Biochemist: The target is a DUF2321 domain-containing protein.

Target sequence: MATQYKQSICLNGHQITDEFSPNETVTGYCEQCGAKLIDSCPHCKYPIEGFYYPDGVVYLRSPNDKLPVPKYCKKCGTPYPWTKDSLDALNEVIQLSNLSIQDKESLQASTPDLLVDTPRTKVAVLKWKTIGKSILNLAHDIIVEVASESITKAIYGN

Starting minibinder: GFHRRLKKNGWSLSMEKPKNPKDKQVILELFRKAKEENRDAAIEALEELKKEPELKDFYEEAKKIL

Structure prediction before any mutation:
């Protein structure tokens, strides 16, 4: 029979497995960082979808072929804790910069538009390339966690 | 159908009789790619297939790949 598994992921975004039983609730802590494990969206309780085994097939799967850790819940749109922590860290980098108060506010207001590729995302990209230019190198690894690969390339030119 | 985590190597095997004849070639390609990545995992998967009578014809073809 077809089976939809869950992911088990710690609050810091370390994936434990993408084949966690749909009939169990995860318990325990991440061996890498000690953070609590979750298997469902903390906001709406929708399961974090793991690997899907179709009905009527033989499937042989490598441990190197893991699903990506999602950034936000597909049902309610809320950022997962690791995504929210990255957004919060990005806002802290902005706040600690030498930018004017008005530029900090403009840049911070744009950060949610990095999560989803919409017409507003193009404005956010432009703001980061101009207003945020002085902090781009410091913010790089955080932006990689928040934004898609295409948005990251648009900001950094890669 | 059965789902197993292969003990030696962390690979996963899910087994059901293919419903579509075209899926047979896709599945055999999975074994060919597994052989290239980790031959022991492909052999272990083959031994699990052998245990399922409904998959005998597929087992014989997968065996030829290995």
């Amino acid at each position: 029979m077809a089976t939809q598994y869950k992911q088990s992921i710690c609050l810091n975004g370390h994936q434990i497995t993408d084949e966690f039983s749909p009939n169990e609730t995860v318990t325990g802590y991440c061996e890498q960082c000690g953070a609590k494990l979750i298997d469902s969206c903390p906001h709406c309780k929708y399961p974090i979808e793991g690997f899907y085994y179709p009905d009527g097939v033989v499937y042989l799967r490598s441990p190197n072929d893991k699903l990506p850790v999602p950034k936000y819940c597909k049902k309610c749109g809320t950022p997962y804790p690791w995504t929210k922590d990255s957004l919060d860290a990005l806002n802290e980098v902005i706040q600690l910069s030498n930018l004017s108060i008005q530029d900090k506010e403009s840049l911070q207001a744009s950060t949610p538009d990095l999560l989803v590729d919409t017409p507003r995302t193009k404005v956010a990209v432009l703001k980061w390339k101009t207003i945020g230019k002085s902090i781009l190198n410091l913010a790089h690894d955080i932006i990689v966690e928040v934004a898609s690969e295409s948005i990251t390339k648009a900001i950094y030119g890669n | 159908g059965f789902h197993r985590r292969l003990k030696k190597n962390g690979w996963s095997l899910s087994m059901e009789k293919p419903k579509n004849p075209k899926d047979k070639q896709v599945i055999l390609e999975l074994f060919r790619k597994a052989k290239e990545e980790n031959r022991d995992a492909a052999i272990e998967a083959l031994e699990e297939l052998k245990k399922e009578p409904e998959l005998k014809d597929f087992y014989e073809e997968a065996k030829k790949i290995l």

Structural biologist: Every structure and outcome we discuss is a computed prediction, not a measurement.

Biochemist: The first round is L30V, in the binder's first helix, where leucine rests against target Y59. What happens?

Structural biologist: It ranks worse than the starting design, which remains our reference, the best design so far. No reliable binding pose emerges. Valine may be too short to reach the tyrosine, and it is less suited to a helix.

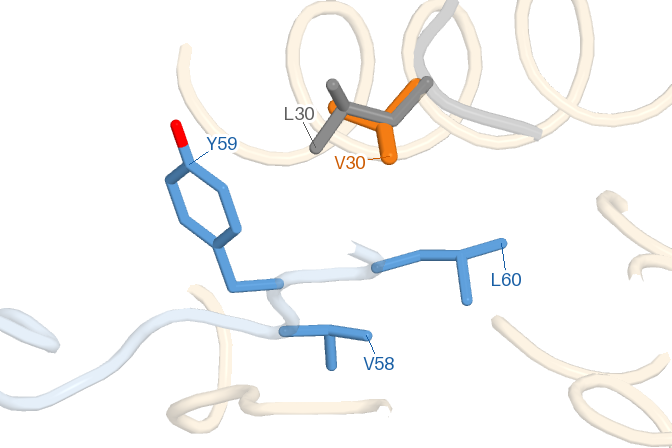
L30V laid onto the earlier pose, with the old side chain gray, the new one orange, and target V58, Y59 and L60 blue. In every panel, a dashed line is a polar contact in that particular model; the discussion ignores those that don't recur across predictions.

Biochemist: Binder S12, in the second strand, hydrogen-bonds to target E19 and pairs backbone to backbone with target R61. How does S12L fare?

Structural biologist: It is a far poorer predicted binder, and its placement is uncertain. Leucine has no hydroxyl to offer E19 and would probably put a greasy group beside that charge.

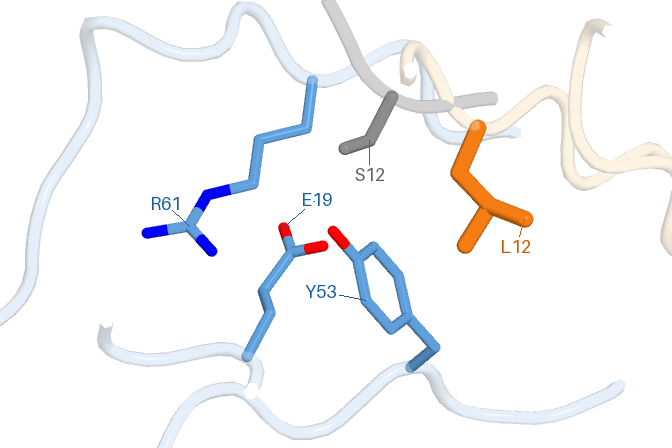
S12L with target E19, Y53 and R61.

Biochemist: Next along that strand, L13 packs against target L60. What about L13M?

Structural biologist: That ranks worse, without a dependable pose. Methionine is still hydrophobic, but its flexible, unbranched chain may fit L60 less snugly.

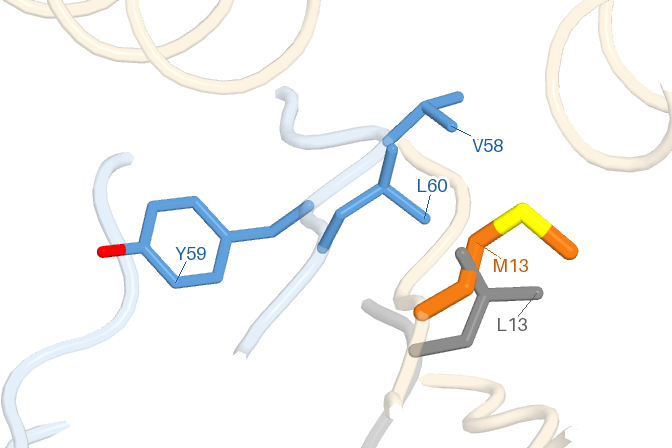
L13M beside target V58, Y59 and L60.

Biochemist: E37, in the binder's first helix, hydrogen-bonds to target S62 and N64. What does E37Y do?

Structural biologist: The design ranks far worse, and its contacts cannot be read with confidence. A bulky ring with one hydroxyl probably cannot reproduce the way a carboxylate meets these polar partners.

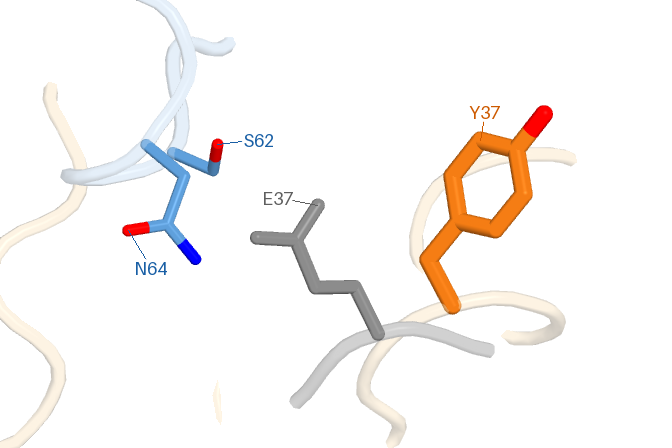
E37Y with target S62 and N64.

Biochemist: This round combines L13V in the binder's second strand with A45I in its second helix. Both original residues touch target L60.

Structural biologist: Together they make a poorer predicted binder with no trustworthy pose. Shrinking one side chain and enlarging the other may distort the space around L60, though I cannot separate their effects.

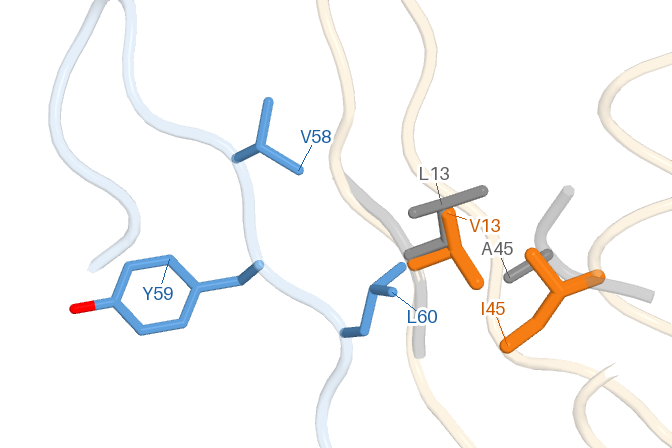
L13V and A45I with target V58, Y59 and L60.

Biochemist: And K17I? That binder loop lysine only grazes target G56 and V57.

Structural biologist: It ranks far worse, and the complex is left uncertain. Such faint contacts do not explain the drop. Perhaps isoleucine changes the shape the loop prefers.

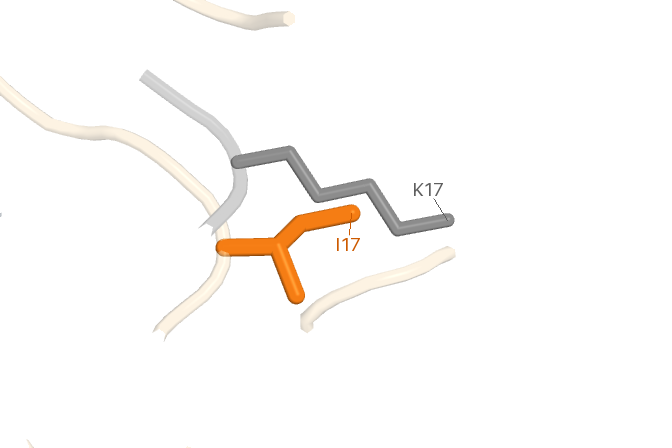
K17I, with no target residue near enough to be drawn.

Biochemist: Back at binder A45, which sits against target L60, what does A45M do alone?

Structural biologist: It gives a far poorer predicted binder that cannot be placed reliably. Both variants that enlarge this alanine lose ground, suggesting there is little spare room beside L60.

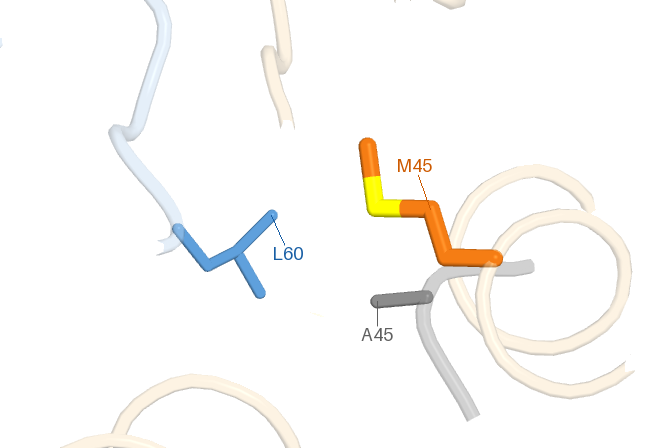
A45M with target L60.

Biochemist: E37Q puts an amide in place of the binder carboxylate that bonds to target S62 and N64. How does it compare?

Structural biologist: It ranks far worse, with no convincing pose. Glutamine has nearly the same shape, so I suspect the charge matters, or having both oxygens available to accept hydrogen bonds.

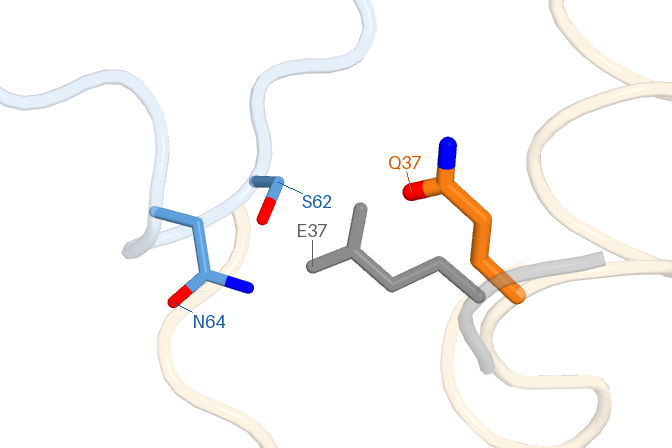
E37Q beside target S62 and N64.

Biochemist: In the binder's second helix, L49 contacts target V58. What comes of L49I?

Structural biologist: This is a better predicted binder and becomes the reference, so later rounds carry I49. Isoleucine touches the same V58, leaving the gain unexplained by contacts alone. Branching nearer the backbone may improve the local fit.

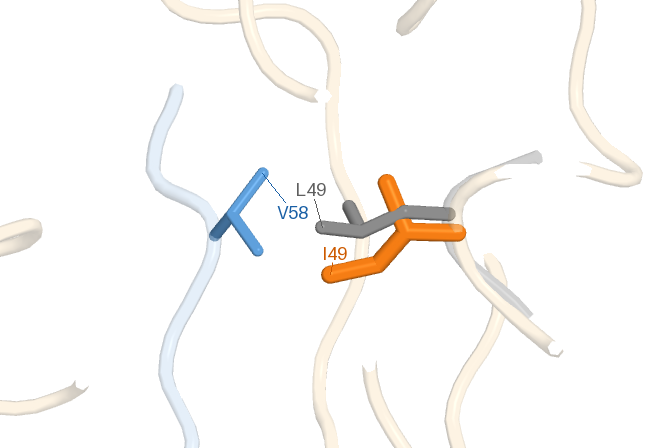
L49I with target V58.

Biochemist: Now W11Y with L55V. Binder W11, in the second strand, lies across target L60, R61, S62 and P63, while binder loop residue L55 meets target V58.

Structural biologist: The pair ranks far worse than the new reference, and no pose is dependable. Both side chains shrink, which probably leaves this stretch of target less well covered. Either replacement could be responsible.

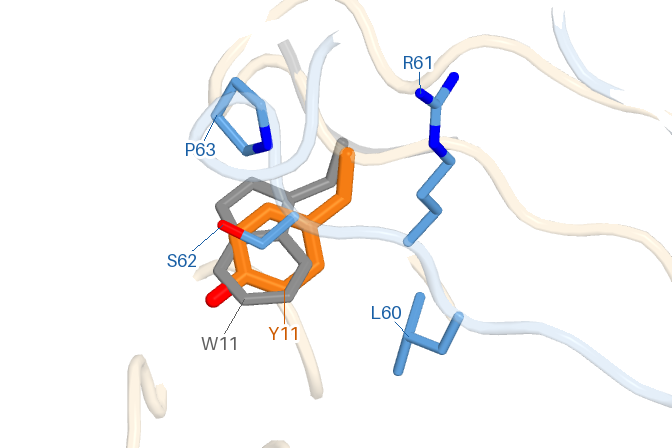
W11Y with target L60, R61, S62 and P63.

Biochemist: What about P18D with I27E? The binder's loop proline brushes target G56 and V58, and I27, in its first helix, packs against target V57 and V58.

Structural biologist: That is a far poorer predicted binder, with an unresolved interface. Acidic groups near those valines may be costly to bury, and losing proline may loosen the loop. This round cannot tell those apart.

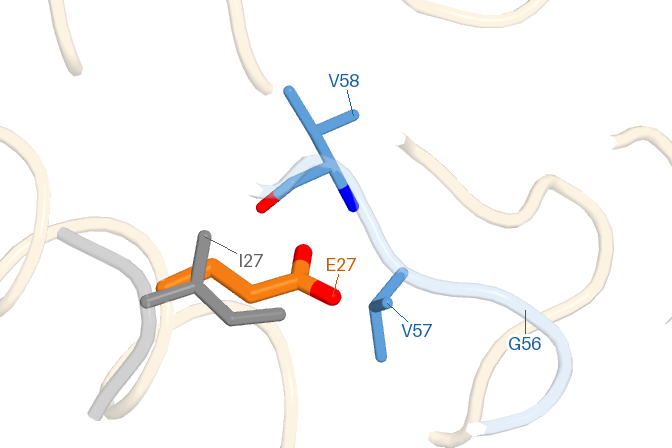
I27E laid onto the earlier pose, with target G56, V57 and V58.

Biochemist: E37M again changes the binder's hydrogen-bonding partner for target S62 and N64. Where does it land?

Structural biologist: It ranks far worse and lacks a reliable pose. Methionine has the length but is a weak hydrogen-bond partner. With tyrosine and glutamine also falling short, the carboxylate itself seems to be what suits this site.

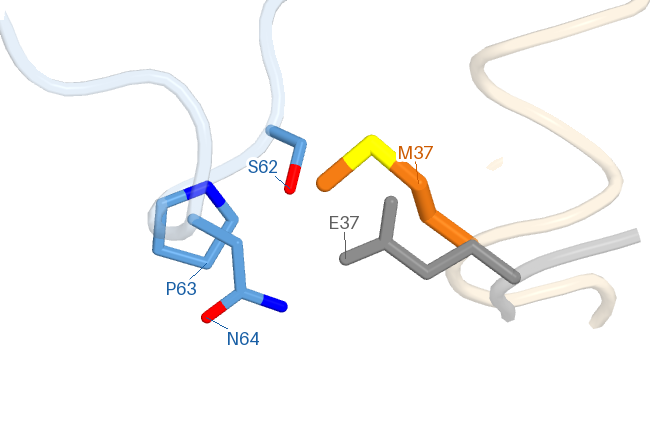
E37M laid onto the earlier pose, with target S62, P63 and N64.

Biochemist: V26, in the binder's first helix, has no consistent contact with the target. What does V26L change?

Structural biologist: The variant ranks worse. Leucine makes no lasting contact either, but other residues shift. Binder H3 hydrogen-bonds to target E19, and binder M15 and L30 gain packing against target V58. Meanwhile binder E16 loses its hydrogen bond to the backbone of target M1 and its packing against M1 and G56. Those losses may outweigh the gains.

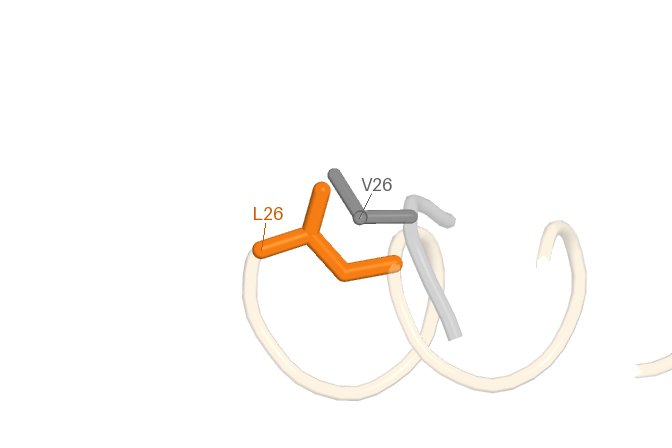
V26L with the old binder laid onto the new pose and no target residue near enough to be drawn.

Biochemist: Further along that helix, F31 leans on target L60. How about F31I?

Structural biologist: It makes a far poorer predicted binder, whose position on the target is unclear. Isoleucine branches right beside the backbone, which may crowd the helix while failing to fill the ring's space next to L60.

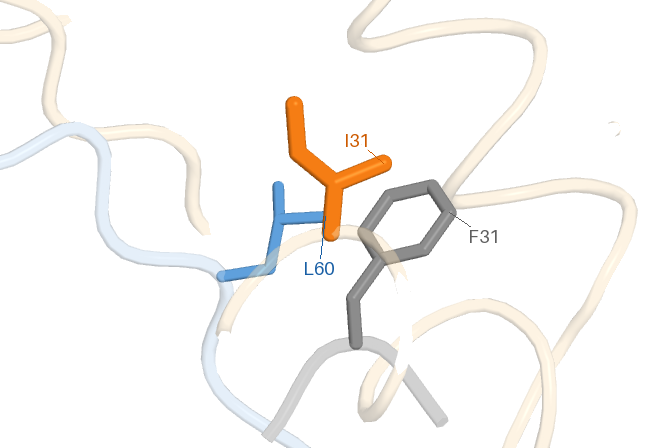
F31I with target L60.

Biochemist: K7G is in the binder's first strand, where lysine makes only glancing contact with target T17. What is the result?

Structural biologist: It ranks far worse, again without a pose to trust. That small contact hardly accounts for it. Glycine generally favors strands poorly, so the binder's own fold may suffer.

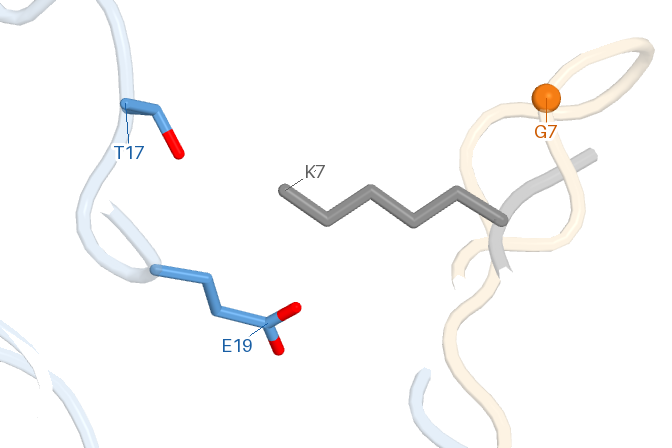
K7G with target T17 and E19.

Biochemist: Next come R5H and I27G together. Binder R5, in the first strand, hydrogen-bonds to target Y5 and packs against target Y5 and Y53. Binder I27 sits against target V57 and V58.

Structural biologist: The combination ranks better, and both replacements join I49 in the reference. H5 keeps the packing against both tyrosines and hydrogen-bonds to target E19 instead of Y5. G27 scarcely reaches the valines, but binder V26 now meets target V57. In the binder's loop, E16 loses its backbone pairing with target V57, and K19 loses both backbone pairing and packing with target G56.

Histidine may suit a site that mixes aromatic rings with an acid, or glycine may let the helix settle differently. Neither is tested alone, so neither gets the credit.

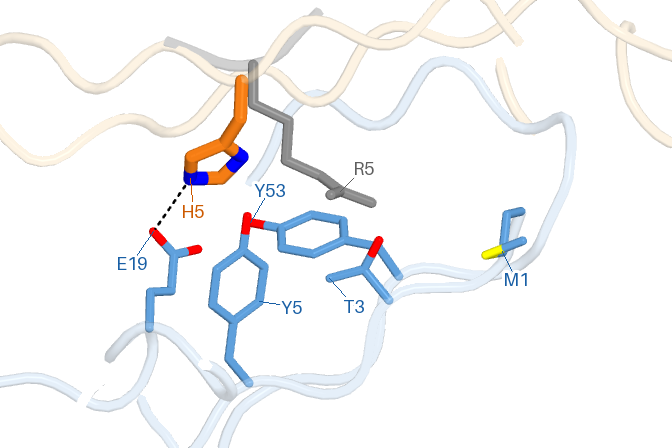
R5H with target M1, T3, Y5, E19 and Y53.

Biochemist: What about F31L with F58L? Binder F31 touches target L60, and binder F58, in the third helix, touches target V58.

Structural biologist: They rank about level with the reference and are not kept. Each leucine retains its predecessor's partner, while binder D23 gains packing against target V57 and binder I49 regains it against target V58. Aromatic rings appear dispensable here. The contrast with F31I suggests that shape matters at position 31, although the surrounding sequence also differs.

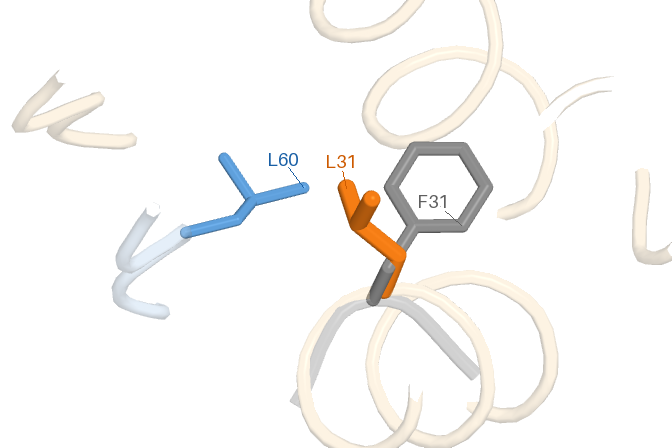
F31L with target L60.

Biochemist: Binder S14, in the second strand, rests against target Y53 and pairs with the backbone of target Y59. Does S14H alter anything?

Structural biologist: The ranking is essentially unchanged, so serine stays. Histidine makes the same contacts. The backbone bond needs no particular side chain, which may explain the tolerance.

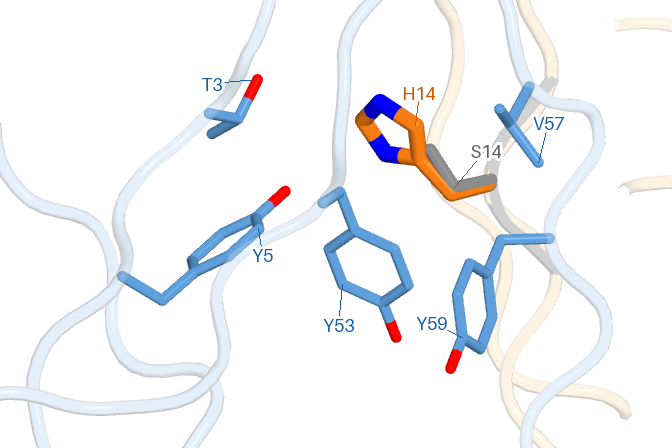
S14H with target T3, Y5, Y53, V57 and Y59.

Biochemist: And S12I with S14I? In that binder strand, S12 bonds to target E19 and the R61 backbone, while S14 contacts target Y53 and the Y59 backbone.

Structural biologist: This is a poorer predicted binder, so the reference stands. Both backbone pairings survive, I12 packs against R61, and I14 touches Y59 as well as Y53. However, the bond from position 12 to E19 disappears, and binder H5 loses its packing against Y53. As with S12L, losing the hydroxyl is a plausible cause, though I14 could also be displacing H5.

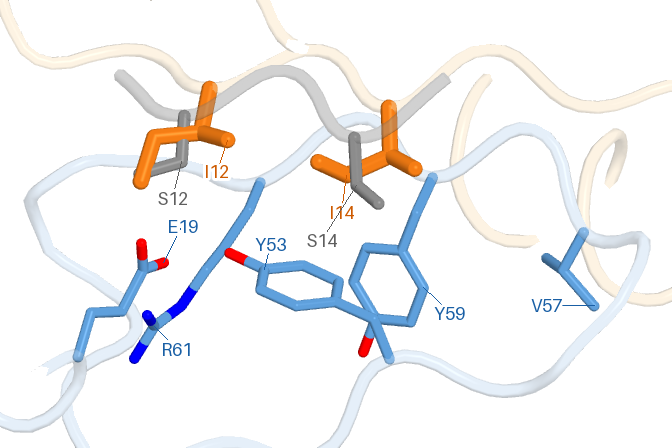
S12I and S14I with target E19, Y53, V57, Y59 and R61.

Biochemist: Which design ranks best overall?

Structural biologist: The one carrying R5H, I27G and L49I, a far better predicted binder than the start, with a confidently modelled interface.

Final sequence: GFHRHLKKNGWSLSMEKPKNPKDKQVGLELFRKAKEENRDAAIEALEEIKKEPELKDFYEEAKKIL

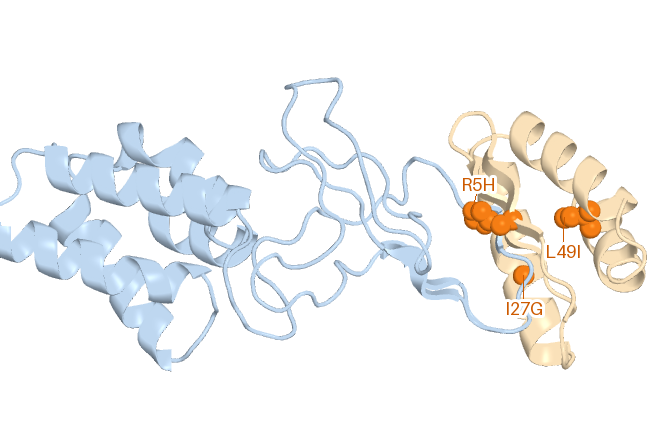
The whole final complex, with the target pale blue, the binder pale orange and the side chains that differ from the start as orange spheres.

Biochemist: So what does this target want from a binder?

Structural biologist: The predictions favor a strand that pairs with the backbone of target Y59 and R61, here through binder S14 and S12, with closely fitted hydrophobic side chains alongside. Target L60 is surrounded by binder W11, L13, F31, A34 and A45. The preferred set has a broad tryptophan at 11, leucine at 13, a small residue at 45, and phenylalanine or perhaps leucine at 31. Binder L30 covers target Y59, binder V26 meets target V57, and binder L55 and F58 cover target V58, with isoleucine preferred nearby at 49.

Around that patch, the predictions favor specific polar partners: glutamate at binder 37 for target S62 and N64, and serine at binder 12 for target E19. The best design also has H5 bonding to that E19 while touching target Y5 and Y53, and K19 forming a salt bridge with target D55.

They disfavor extra bulk at binder 26 or 45, valine at 30, isoleucine at 31, and greasy side chains at 12 or 37. Acids at 18 and 27 fare badly as a pair. Glycine at 7 and isoleucine at 17 are also best avoided, since even residues that hardly meet the target may help hold the binder in shape.